Scientist: What is the target, and what binder do we start from?

Colleague: The target is a bacterial protein with a DUF4303 domain, a label for a family whose function is not established. The binder is a 63-residue minibinder whose two helices both face the target.

Target sequence: MSDFPSVDFFRVLQRRMNDNSDKFRALGFTDSRAVFAVRADDELEDDRYFGAVFEVYDCTEICELEASEVEAYDPDWILEADCADWREMIANIRAEGAADSDHTLNRLSLLGHPFRIHGVDQTRVDVFHRQQLSYQEFFDQAAEG
Starting binder: MTEEEVKFAIRFVERQLRSLEEILEELKESGEDNEEIIEFVERMIAQLRKKLRRLRRELRKFQ

This is the structural model for those sequences.
Amino acid sequence: MSDFPSVDFFRVLQRRMNDNSDKFRALGFTDSRAVFAVRADDELEDDRYFGAVFEVYDCTEICELEASEVEAYDPDWILEADCADWREMIANIRAEGAADSDHTLNRLSLLGHPFRIHGVDQTRVDVFHRQQLSYQEFFDQAAEG
Amino acid sequence: MTEEEVKFAIRFVERQLRSLEEILEELKESGEDNEEIIEFVERMIAQLRKKLRRLRRELRKFQ
Repeated sequence: MSDFPSVDFFRVLQRRMNDNSDKFRALGFTDSRAVFAVRADDELEDDRYFGAVFEVYDCTEICELEASEVEAYDPDWILEADCADWREMIANIRAEGAADSDHTLNRLSLLGHPFRIHGVDQTRVDVFHRQQLSYQEFFDQAAEG
Repeated sequence: MTEEEVKFAIRFVERQLRSLEEILEELKESGEDNEEIIEFVERMIAQLRKKLRRLRRELRKFQ
């Protein structure tokens, strides 16, 4: 698996989700456009942005975006954190086989720190929370399973 | 769905519920004014409990 952050890392998650659609069917359907925003910090020189499209039980698109392209991509929600915080979440998933109770998306994002969920329209942002089981399992695919 | 996929989903939802219930308890014990986020977390828990009931009903179809 490619090092995080990279477009190839997200394309591995996409492939694993799409190869396991029956598992994702059990968790519920998705219908959203997302941006994963990885903020520069001591581990990363520049902000990185990755677009994703989720349809029914699949991730149908993964791409890398320049910061100037994010608005035009028109995401429903943006999941944002410093690179180190993303890497800690992913390392936990790899070590435990799935997010433990301290590293779930809920735990990390509910108070807006260290992860933040945001977008231009709260109704669209709420899609993240309604479909969160699927997004948690999407990231849990980082554990080679 | 297979029986094993339904069993996986049940365990997954149960883990997410435990995490949210812990968060809820921490929010209530903090002594801070967290009413809005407490209500939000309570709604999430209710949704997951509903999902869990549906999954358990699905599992019974294999038994």

Scientist: Where is the site, and how far can I trust what you tell me about it?

Colleague: It is mostly helical: the target's Asp22 to Leu27, Asn106 and Arg107, and a stretch from His129 to Asp140, with loop residues such as Ser101, Thr104, Leu110 and Leu111 alongside. It mixes greasy spots, notably Leu133, with charged ones, notably Arg107. As for trust, nothing here is measured: the structures are models, and each verdict on binding is computed from how well a structure predictor rates the interface. Whether any of these designs really binds is unknown.

Scientist: Does histidine in place of Lys51 favour binding or disfavour it?

Colleague: Neither, it seems; predicted binding is about level, so the starting design remains the running best. Lys51, on the binder's second helix, hydrogen-bonds through its side chain to the backbone of the target's Ala26 and packs against the target's Leu27. His51 keeps both contacts and adds Leu133. Probably either side chain is long enough to pack and polar enough to hydrogen-bond.

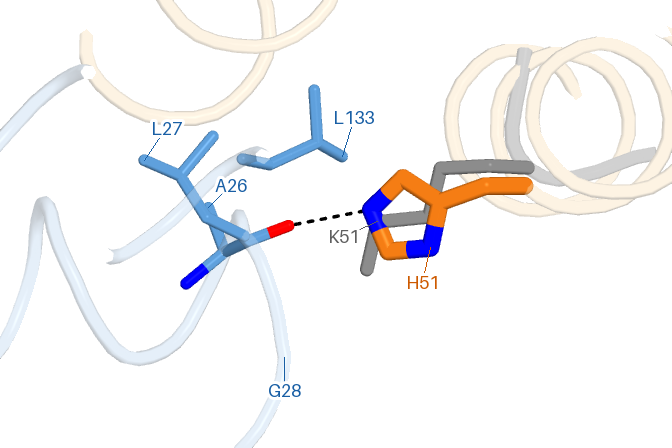
Histidine in place of Lys51, near the target's Ala26, Leu27 and Leu133, with the old side chain gray, the new one orange and the target blue. Only one of the repeated predictions is pictured each time, with dashes for its possible hydrogen bonds; the text goes by what most predictions agree on, which may be fewer bonds.

Scientist: Quick sanity check on a double mutant, glutamine in place of Glu26 and threonine in place of Lys51: gain, loss, or wash?

Colleague: Loss, and a large one by prediction, so it is dropped. On the first helix, Glu26 forms a salt bridge with the target's Arg107; Gln26 has only a marginal contact there. Thr51 loses touch with the target altogether. The likely cost is a missing charge pair plus a side chain too short for its spot, but the two mutations came together, so neither can be blamed alone.

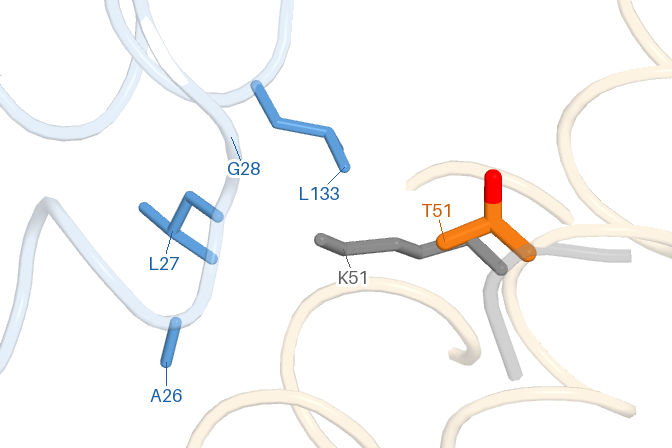
Threonine in place of Lys51, near the target's Ala26, Leu27 and Leu133.

Scientist: Could you give me your best estimate of whether this mutant strengthens, weakens or preserves binding to the target: histidine in place of Glu5, asparagine in place of Phe8, glutamine in place of Glu26 and aspartate in place of Lys51?

Colleague: Weakens, by this estimate, and by a lot; the running best is unchanged. Before, Glu5 packs against the target's Asp22 despite their like charges, Phe8 covers Lys23 and Glu137, Glu26 pairs with Arg107, and Lys51 holds Ala26 and Leu27. Afterwards the model can't settle on how the binder sits, so there are no new contacts to read. Swapping aromatic Phe8 for a small polar residue may contribute, but four mutations can't be untangled.

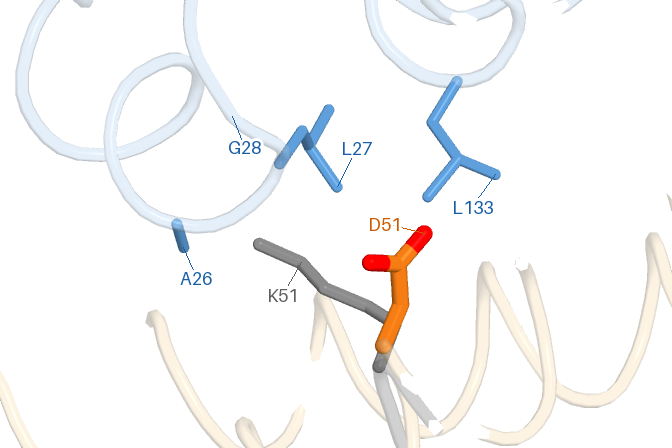
Aspartate in place of Lys51, near the target's Ala26, Leu27 and Leu133.

Scientist: Does the mutant with aspartate in place of Gln16, alanine in place of Glu26, arginine in place of Phe40 and lysine in place of Leu55 favour binding or disfavour it?

Colleague: Disfavours it, strongly, in the predictions, and it is not kept. Gln16 packs against the target's Leu133, Glu26 pairs with Arg107, Phe40 on the second helix lies against Leu110 and His129, and Leu55 has only a slight contact with Ala26. With all four changed, the binder's placement becomes uncertain. Ala26 cannot pair with Arg107, and Asp16 sets a charge beside greasy Leu133; either could hurt, though the shares are unknown.

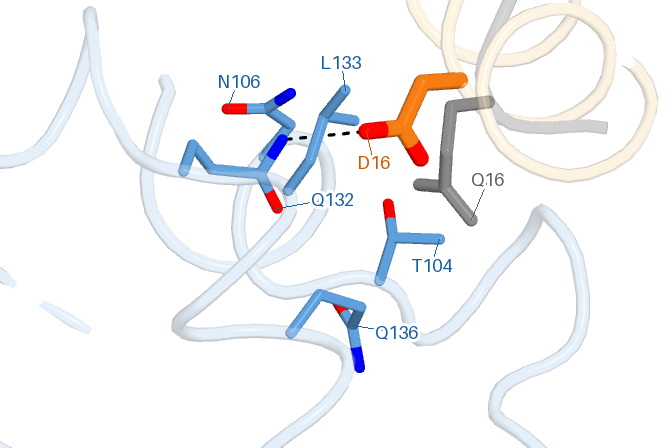
Aspartate in place of Gln16, near the target's Leu133, Gln136 and Thr104.

Scientist: Quick sanity check on glutamate in place of both Met1 and Ala9: gain, loss, or wash?

Colleague: Loss, again a large predicted one, so the running best stands. Met1, in the loop before the first helix, packs against the target's Arg25 and Ala26, while Ala9 lightly meets Ala26 and Leu27. The mutant has no dependable placement. A plausible reason is that Glu9 brings bulk and charge to a small, nonpolar contact, but Glu1 arrives with it and may matter as much.

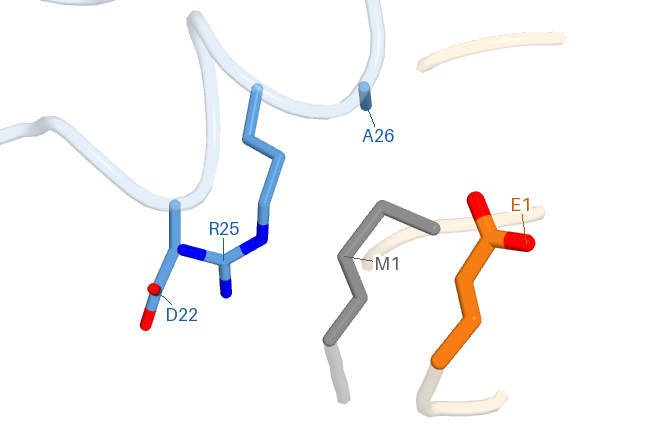
Glutamate in place of Met1, near the target's Asp22, Arg25 and Ala26.

Scientist: Could you give me your best estimate of whether tryptophan in place of Phe8 strengthens, weakens or preserves binding to the target?

Colleague: Strengthens, by this estimate, and plainly; Trp8 is carried forward in a new running best. Phe8, on the first helix, packs against the target's Lys23 and Glu137. Trp8 keeps both and adds Leu27, and the binder's Met44 now packs against Leu110. This is a single mutation, so the predicted gain is its own, probably because the larger aromatic ring covers more surface.

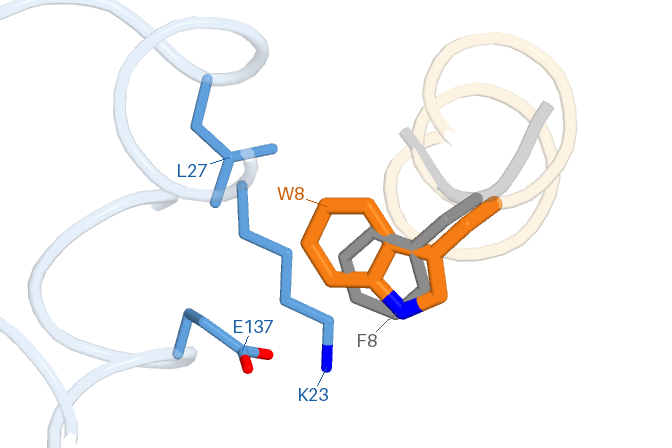
Tryptophan in place of Phe8, near the target's Lys23, Leu27 and Glu137.

Scientist: Does alanine in place of Glu29 favour binding or disfavour it?

Colleague: Neither, it seems; the prediction is level and the running best stays put. Glu29 lies near the end of the first helix without a lasting contact to the target, and Ala29 has none either. With nothing to lose at the interface, a flat result is what one would expect.

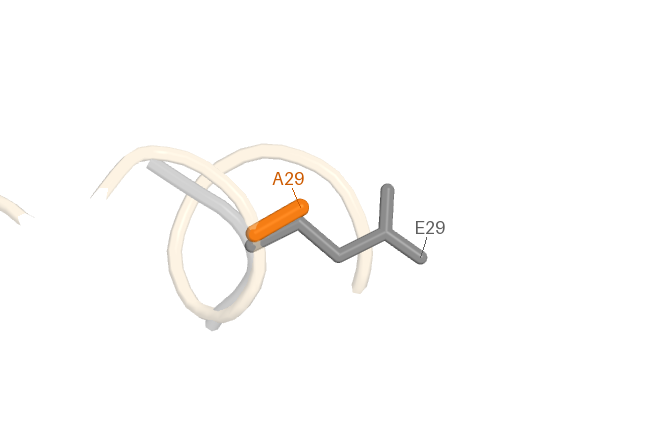
Alanine in place of Glu29, with no target residue close enough to draw.

Scientist: Quick sanity check on a mutant with asparagine in place of Arg15, arginine in place of Gln16, methionine in place of Ile37 and histidine in place of Leu48: gain, loss, or wash?

Colleague: Loss, a large one in the predictions, and it is discarded. Oddly, Arg16 gains contacts: it hydrogen-bonds to the backbone of the target's Ala99 and packs against Thr104, Leu133 and Gln136. Met37 packs against Leu110, and His48 still meets Leu133 as Leu48 did. Asn15 loses Arg15's slight contacts with Ala98, Ala99 and Asp140, and Met44 lets go of Leu110. Those small losses don't account for so big a drop.

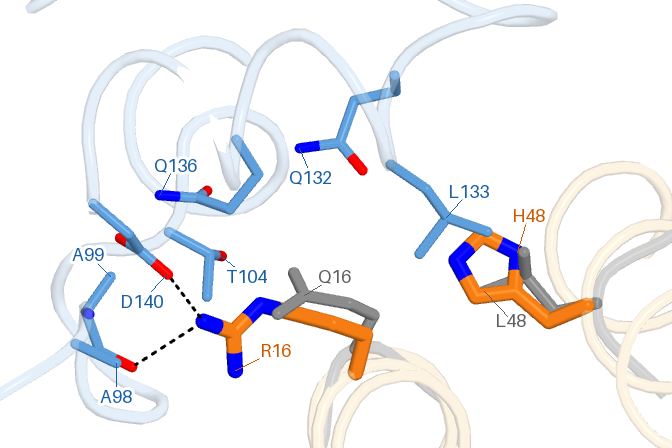
Arginine in place of Gln16 and histidine in place of Leu48, near the target's Ala99, Thr104, Leu133 and Gln136.

Scientist: Could you give me your best estimate of whether this mutant strengthens, weakens or preserves binding to the target: asparagine in place of Ser19, glutamine in place of Leu20, tryptophan in place of Phe40 and aspartate in place of Gln47?

Colleague: Weakens, by this estimate, and heavily, so it goes no further. Asn19 keeps Ser19's hydrogen bonds to the target's Thr104 and the backbone of Ser101. Gln20 still packs against Asn106, as Leu20 does. Trp40 holds His129 but loses Leu110, and Asp47 loses a slight contact with Arg130. Less greasy contact at Leu110 may be part of it, but the contacts don't fully explain the size of the fall.

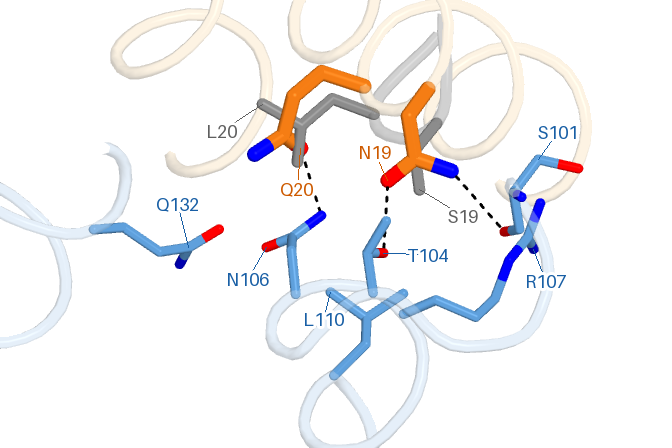
Asparagine in place of Ser19 and glutamine in place of Leu20, near the target's Ser101, Thr104 and Asn106.

Scientist: Does aspartate in place of Glu22, together with glutamine in place of Leu55, favour binding or disfavour it?

Colleague: Neither, it seems; predicted binding holds level, and the running best is unchanged. Glu22 forms a salt bridge with the target's Arg107 but also sits near Asp102, a like charge. The shorter Asp22 only grazes Arg107. Position 55, near the end of the second helix, has a slight contact with Ala26 either way. Perhaps Glu22's attraction and repulsion partly cancel, leaving little to lose.

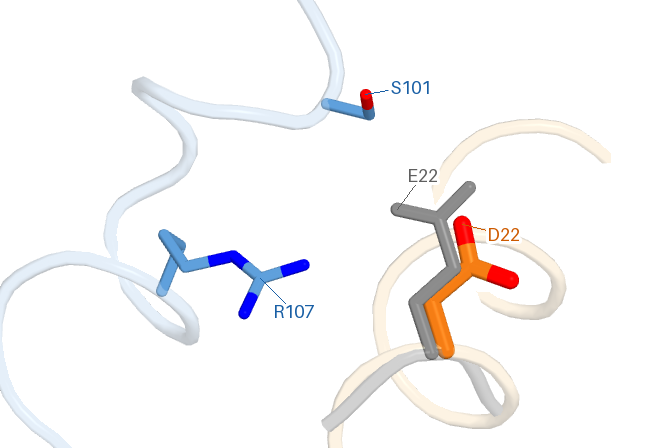
Aspartate in place of Glu22, near the target's Ser101 and Arg107.

Scientist: Quick sanity check on leucine in place of Val13 with arginine in place of Leu48: gain, loss, or wash?

Colleague: Loss, and the predicted drop is large, so neither is kept. Val13 and Leu48, one on each helix, both pack against the target's Leu133. Their replacements still do, and Arg48 even adds a hydrogen bond to the backbone of His129. A charged side chain beside Leu133 may be costly, but the contacts don't show it, and Leu13 could share the blame.

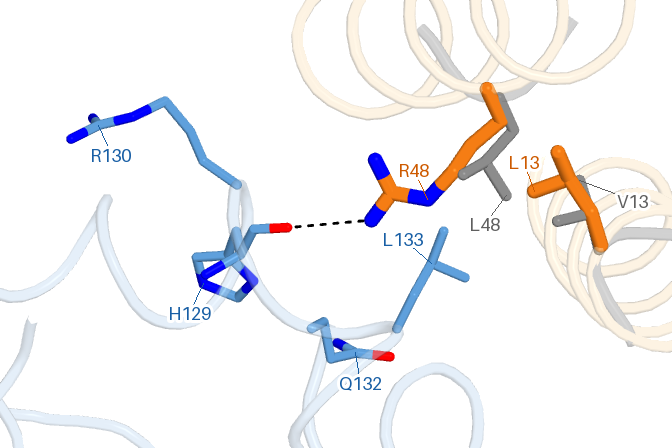
Arginine in place of Leu48 and leucine in place of Val13, near the target's His129 and Leu133.

Scientist: Could you give me your best estimate of whether asparagine in place of Val13 strengthens, weakens or preserves binding to the target?

Colleague: Weakens, by this estimate, and severely; Val13 stays in the running best. Val13 packs against the target's Leu133, whereas with Asn13 the model finds no reliable placement for the binder. This mutation is alone, so the predicted loss belongs to it. Asparagine probably fails because it puts a polar amide where valine offers methyl groups to a greasy neighbour.

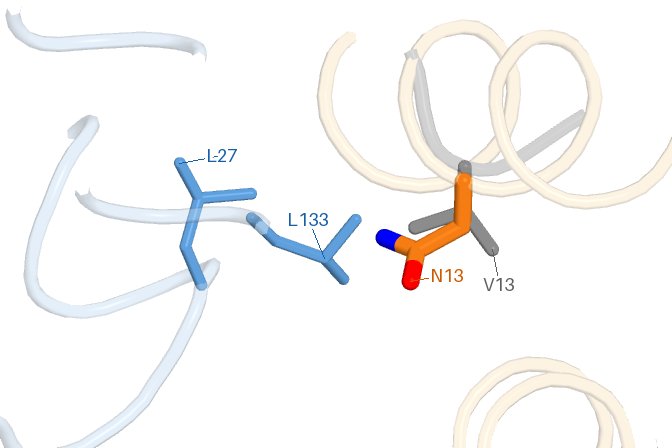
Asparagine in place of Val13, near the target's Leu27 and Leu133.

Scientist: Does leucine in place of both Met1 and Phe40 favour binding or disfavour it?

Colleague: Favours it, plainly, in the predictions, so Leu1 and Leu40 join Trp8 in the new running best. Leu1 packs against the target's Arg25 as well as Ala26. Leu40 keeps His129 but gives up Leu110, while Met44 now meets His129 and Gln47 meets Arg130. Against that, Ser19 loses its hydrogen bonds to Thr104 and Ser101. The smaller Leu40 may give its neighbours room, but the pair can't be separated.

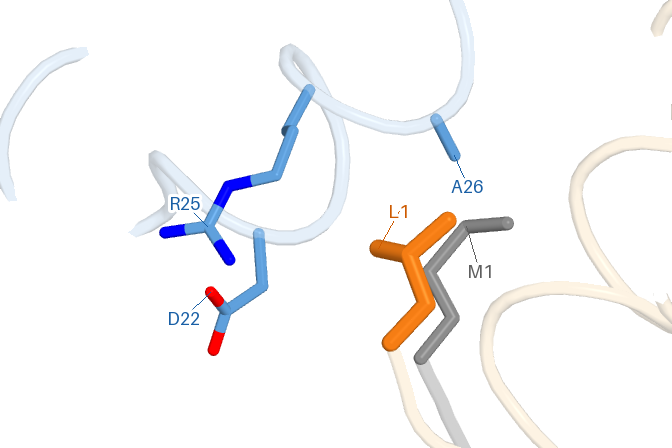
Leucine in place of Met1, near the target's Asp22, Arg25 and Ala26.

Scientist: Quick sanity check on asparagine in place of Gln16 plus histidine in place of Lys51, now on that background: gain, loss, or wash?

Colleague: Wash, as predicted, so the running best keeps Gln16 and Lys51. Asn16 still packs against the target's Leu133. His51 still packs against Leu27 and hydrogen-bonds to the backbone of Ala26, though Lys51's bond to the backbone of Leu27 goes. Leu1 gains Asp22 while Val13 loses Leu133. Both replacements are polar and uncharged or nearly so, which this spot seems to accept.

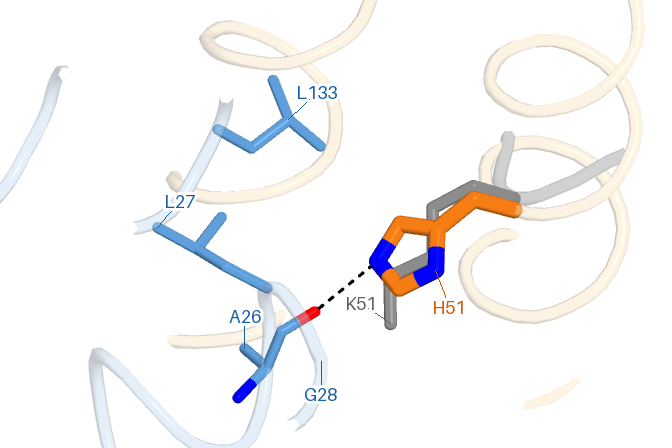
Histidine in place of Lys51, tried with a second mutation, near the target's Ala26, Leu27 and Leu133.

Scientist: Could you give me your best estimate of whether this mutant strengthens, weakens or preserves binding to the target: glycine in place of Arg15, arginine in place of Leu20, lysine in place of Glu22 and serine in place of Val41?

Colleague: Weakens, by this estimate, and greatly; it is set aside. Arg15 hydrogen-bonds to the backbone of the target's Ala99, Leu20 packs against Asn106, and Glu22 and Val41 lightly meet Arg107 and Leu110. In the mutant the binder's position is no longer clear. Lys22 would put a positive charge near positive Arg107, a likely penalty, though the other three may weigh in too.

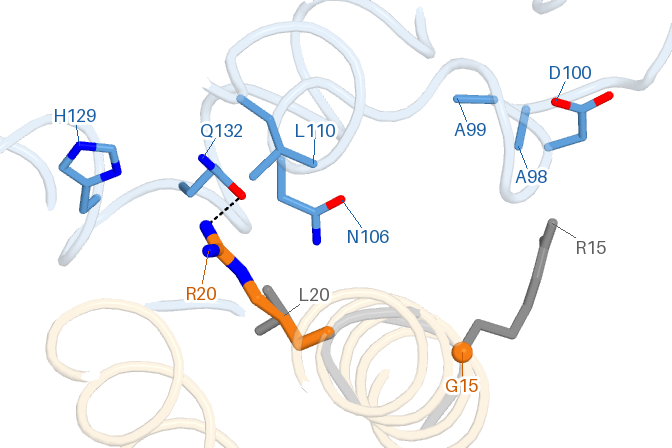
Arginine in place of Leu20 and glycine in place of Arg15, near the target's Ala99 and Asn106.

Scientist: Does histidine in place of Lys51, by itself on the current running best, favour binding or disfavour it?

Colleague: Neither, it seems; the predictions again come out level, and Lys51 stays for now. His51 keeps the hydrogen bond to the backbone of the target's Ala26 and the packing against Leu27, and adds Leu133, while the bond to the backbone of Leu27 is lost. One contact gained for one lost fits a flat result.

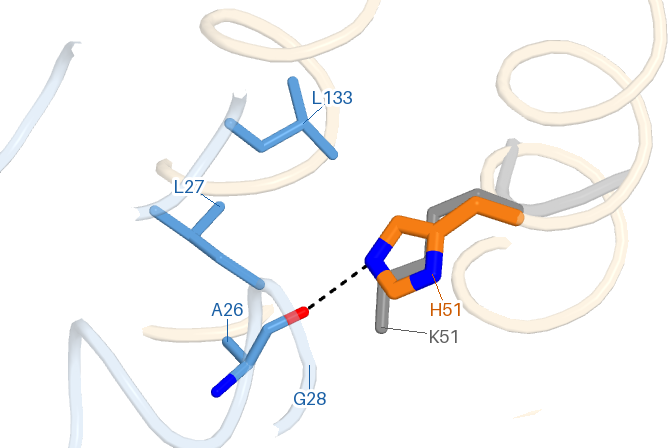
Histidine in place of Lys51, tried alone, near the target's Ala26, Leu27 and Leu133.

Scientist: Quick sanity check on isoleucine in place of Glu5, asparagine in place of Gln16, asparagine in place of Ser19 and histidine in place of Lys51: gain, loss, or wash?

Colleague: Gain, a plain one by prediction, and all four are carried into the new running best. Ile5 still packs against the target's Asp22 but without Glu5's like charge. Asn19 hydrogen-bonds to Thr104 and the backbone of Ser101, where Ser19 had only slight contact. Asn16 and His51 hold their places, and as a pair they were level earlier. That points towards Ile5, Asn19 or both, without saying which.

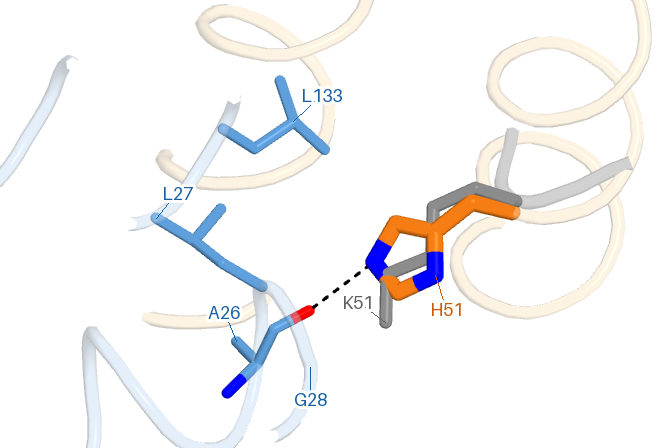
Histidine in place of Lys51, tried with three other mutations, near the target's Ala26, Leu27 and Leu133.

Scientist: Could you give me your best estimate of whether this mutant strengthens, weakens or preserves binding to the target: valine in place of Ile5, threonine in place of Val13, arginine in place of Leu40 and glutamine in place of Leu48?

Colleague: Preserves it, by this estimate, so the running best stays as it is. All four replacements keep their main target contacts: Val5 with Asp22, Thr13 and Gln48 with Leu133, and Arg40 with His129. Asn16 and Asn19 gain hydrogen bonds to Asn106, while Gln47 loses its bond to the backbone of Arg130. Thr13 probably copes because it keeps valine's branched shape and one methyl group.

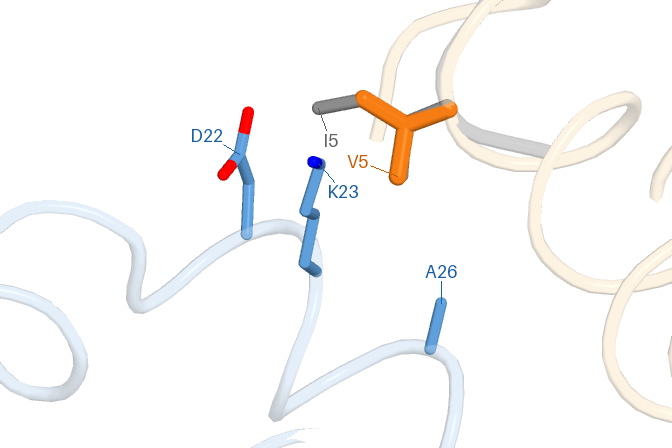
Valine in place of Ile5, near the target's Asp22, Lys23 and Ala26.

Scientist: That is every mutant. Which design finishes best?

Colleague: The one carrying Leu1, Ile5, Trp8, Asn16, Asn19, Leu40 and His51. It is predicted to be far better than the starting design, with a confidently modelled interface.

Final design: LTEEIVKWAIRFVERNLRNLEEILEELKESGEDNEEIIELVERMIAQLRKHLRRLRRELRKFQ

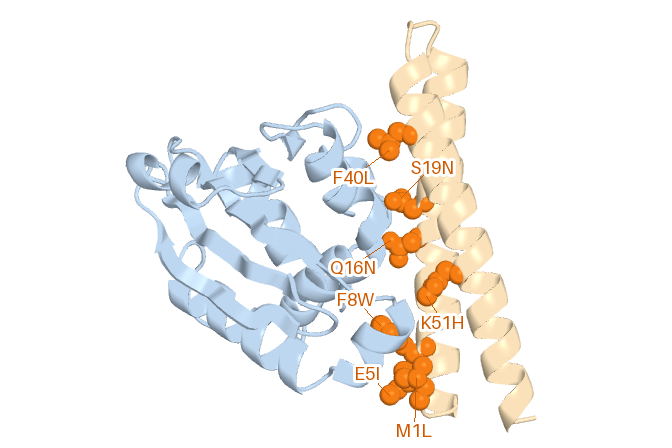
The whole final complex, with the target pale blue, the binder pale orange and the side chains that differ from the start shown as orange spheres.

Scientist: So what does this target want from a binder?

Colleague: The predictions favour a greasy core around the target's Leu133, with polar and charged contacts around it. Position 13 is the clearest case there: keep valine, avoid asparagine; threonine passed within a level group. At position 8, a large aromatic is favoured, tryptophan over phenylalanine, where it meets Lys23, Leu27 and Glu137.

At position 5, beside Asp22, isoleucine or valine looks better than an acid, though only from grouped mutations. Leucine suits positions 1 and 40, also as a pair. Position 16 accepts glutamine or asparagine, while aspartate and arginine appeared only in losing groups. Position 19 suits a small hydrogen-bonding residue for Ser101 and Thr104; asparagine was in one heavy loss as well as one gain.

Near Arg107, keep Glu26, since every mutant lacking it fell badly, always with other changes. Position 22 tolerated aspartate, but lysine came with a large loss. Position 51 takes lysine or histidine equally well; threonine and aspartate appeared only in losers. At position 48, leucine is the safe choice, with glutamine tolerated and arginine or histidine suspect. Position 29 is free to vary, at least to alanine. Above all, avoid putting charge or a polar amide against the greasy centre without testing it alone.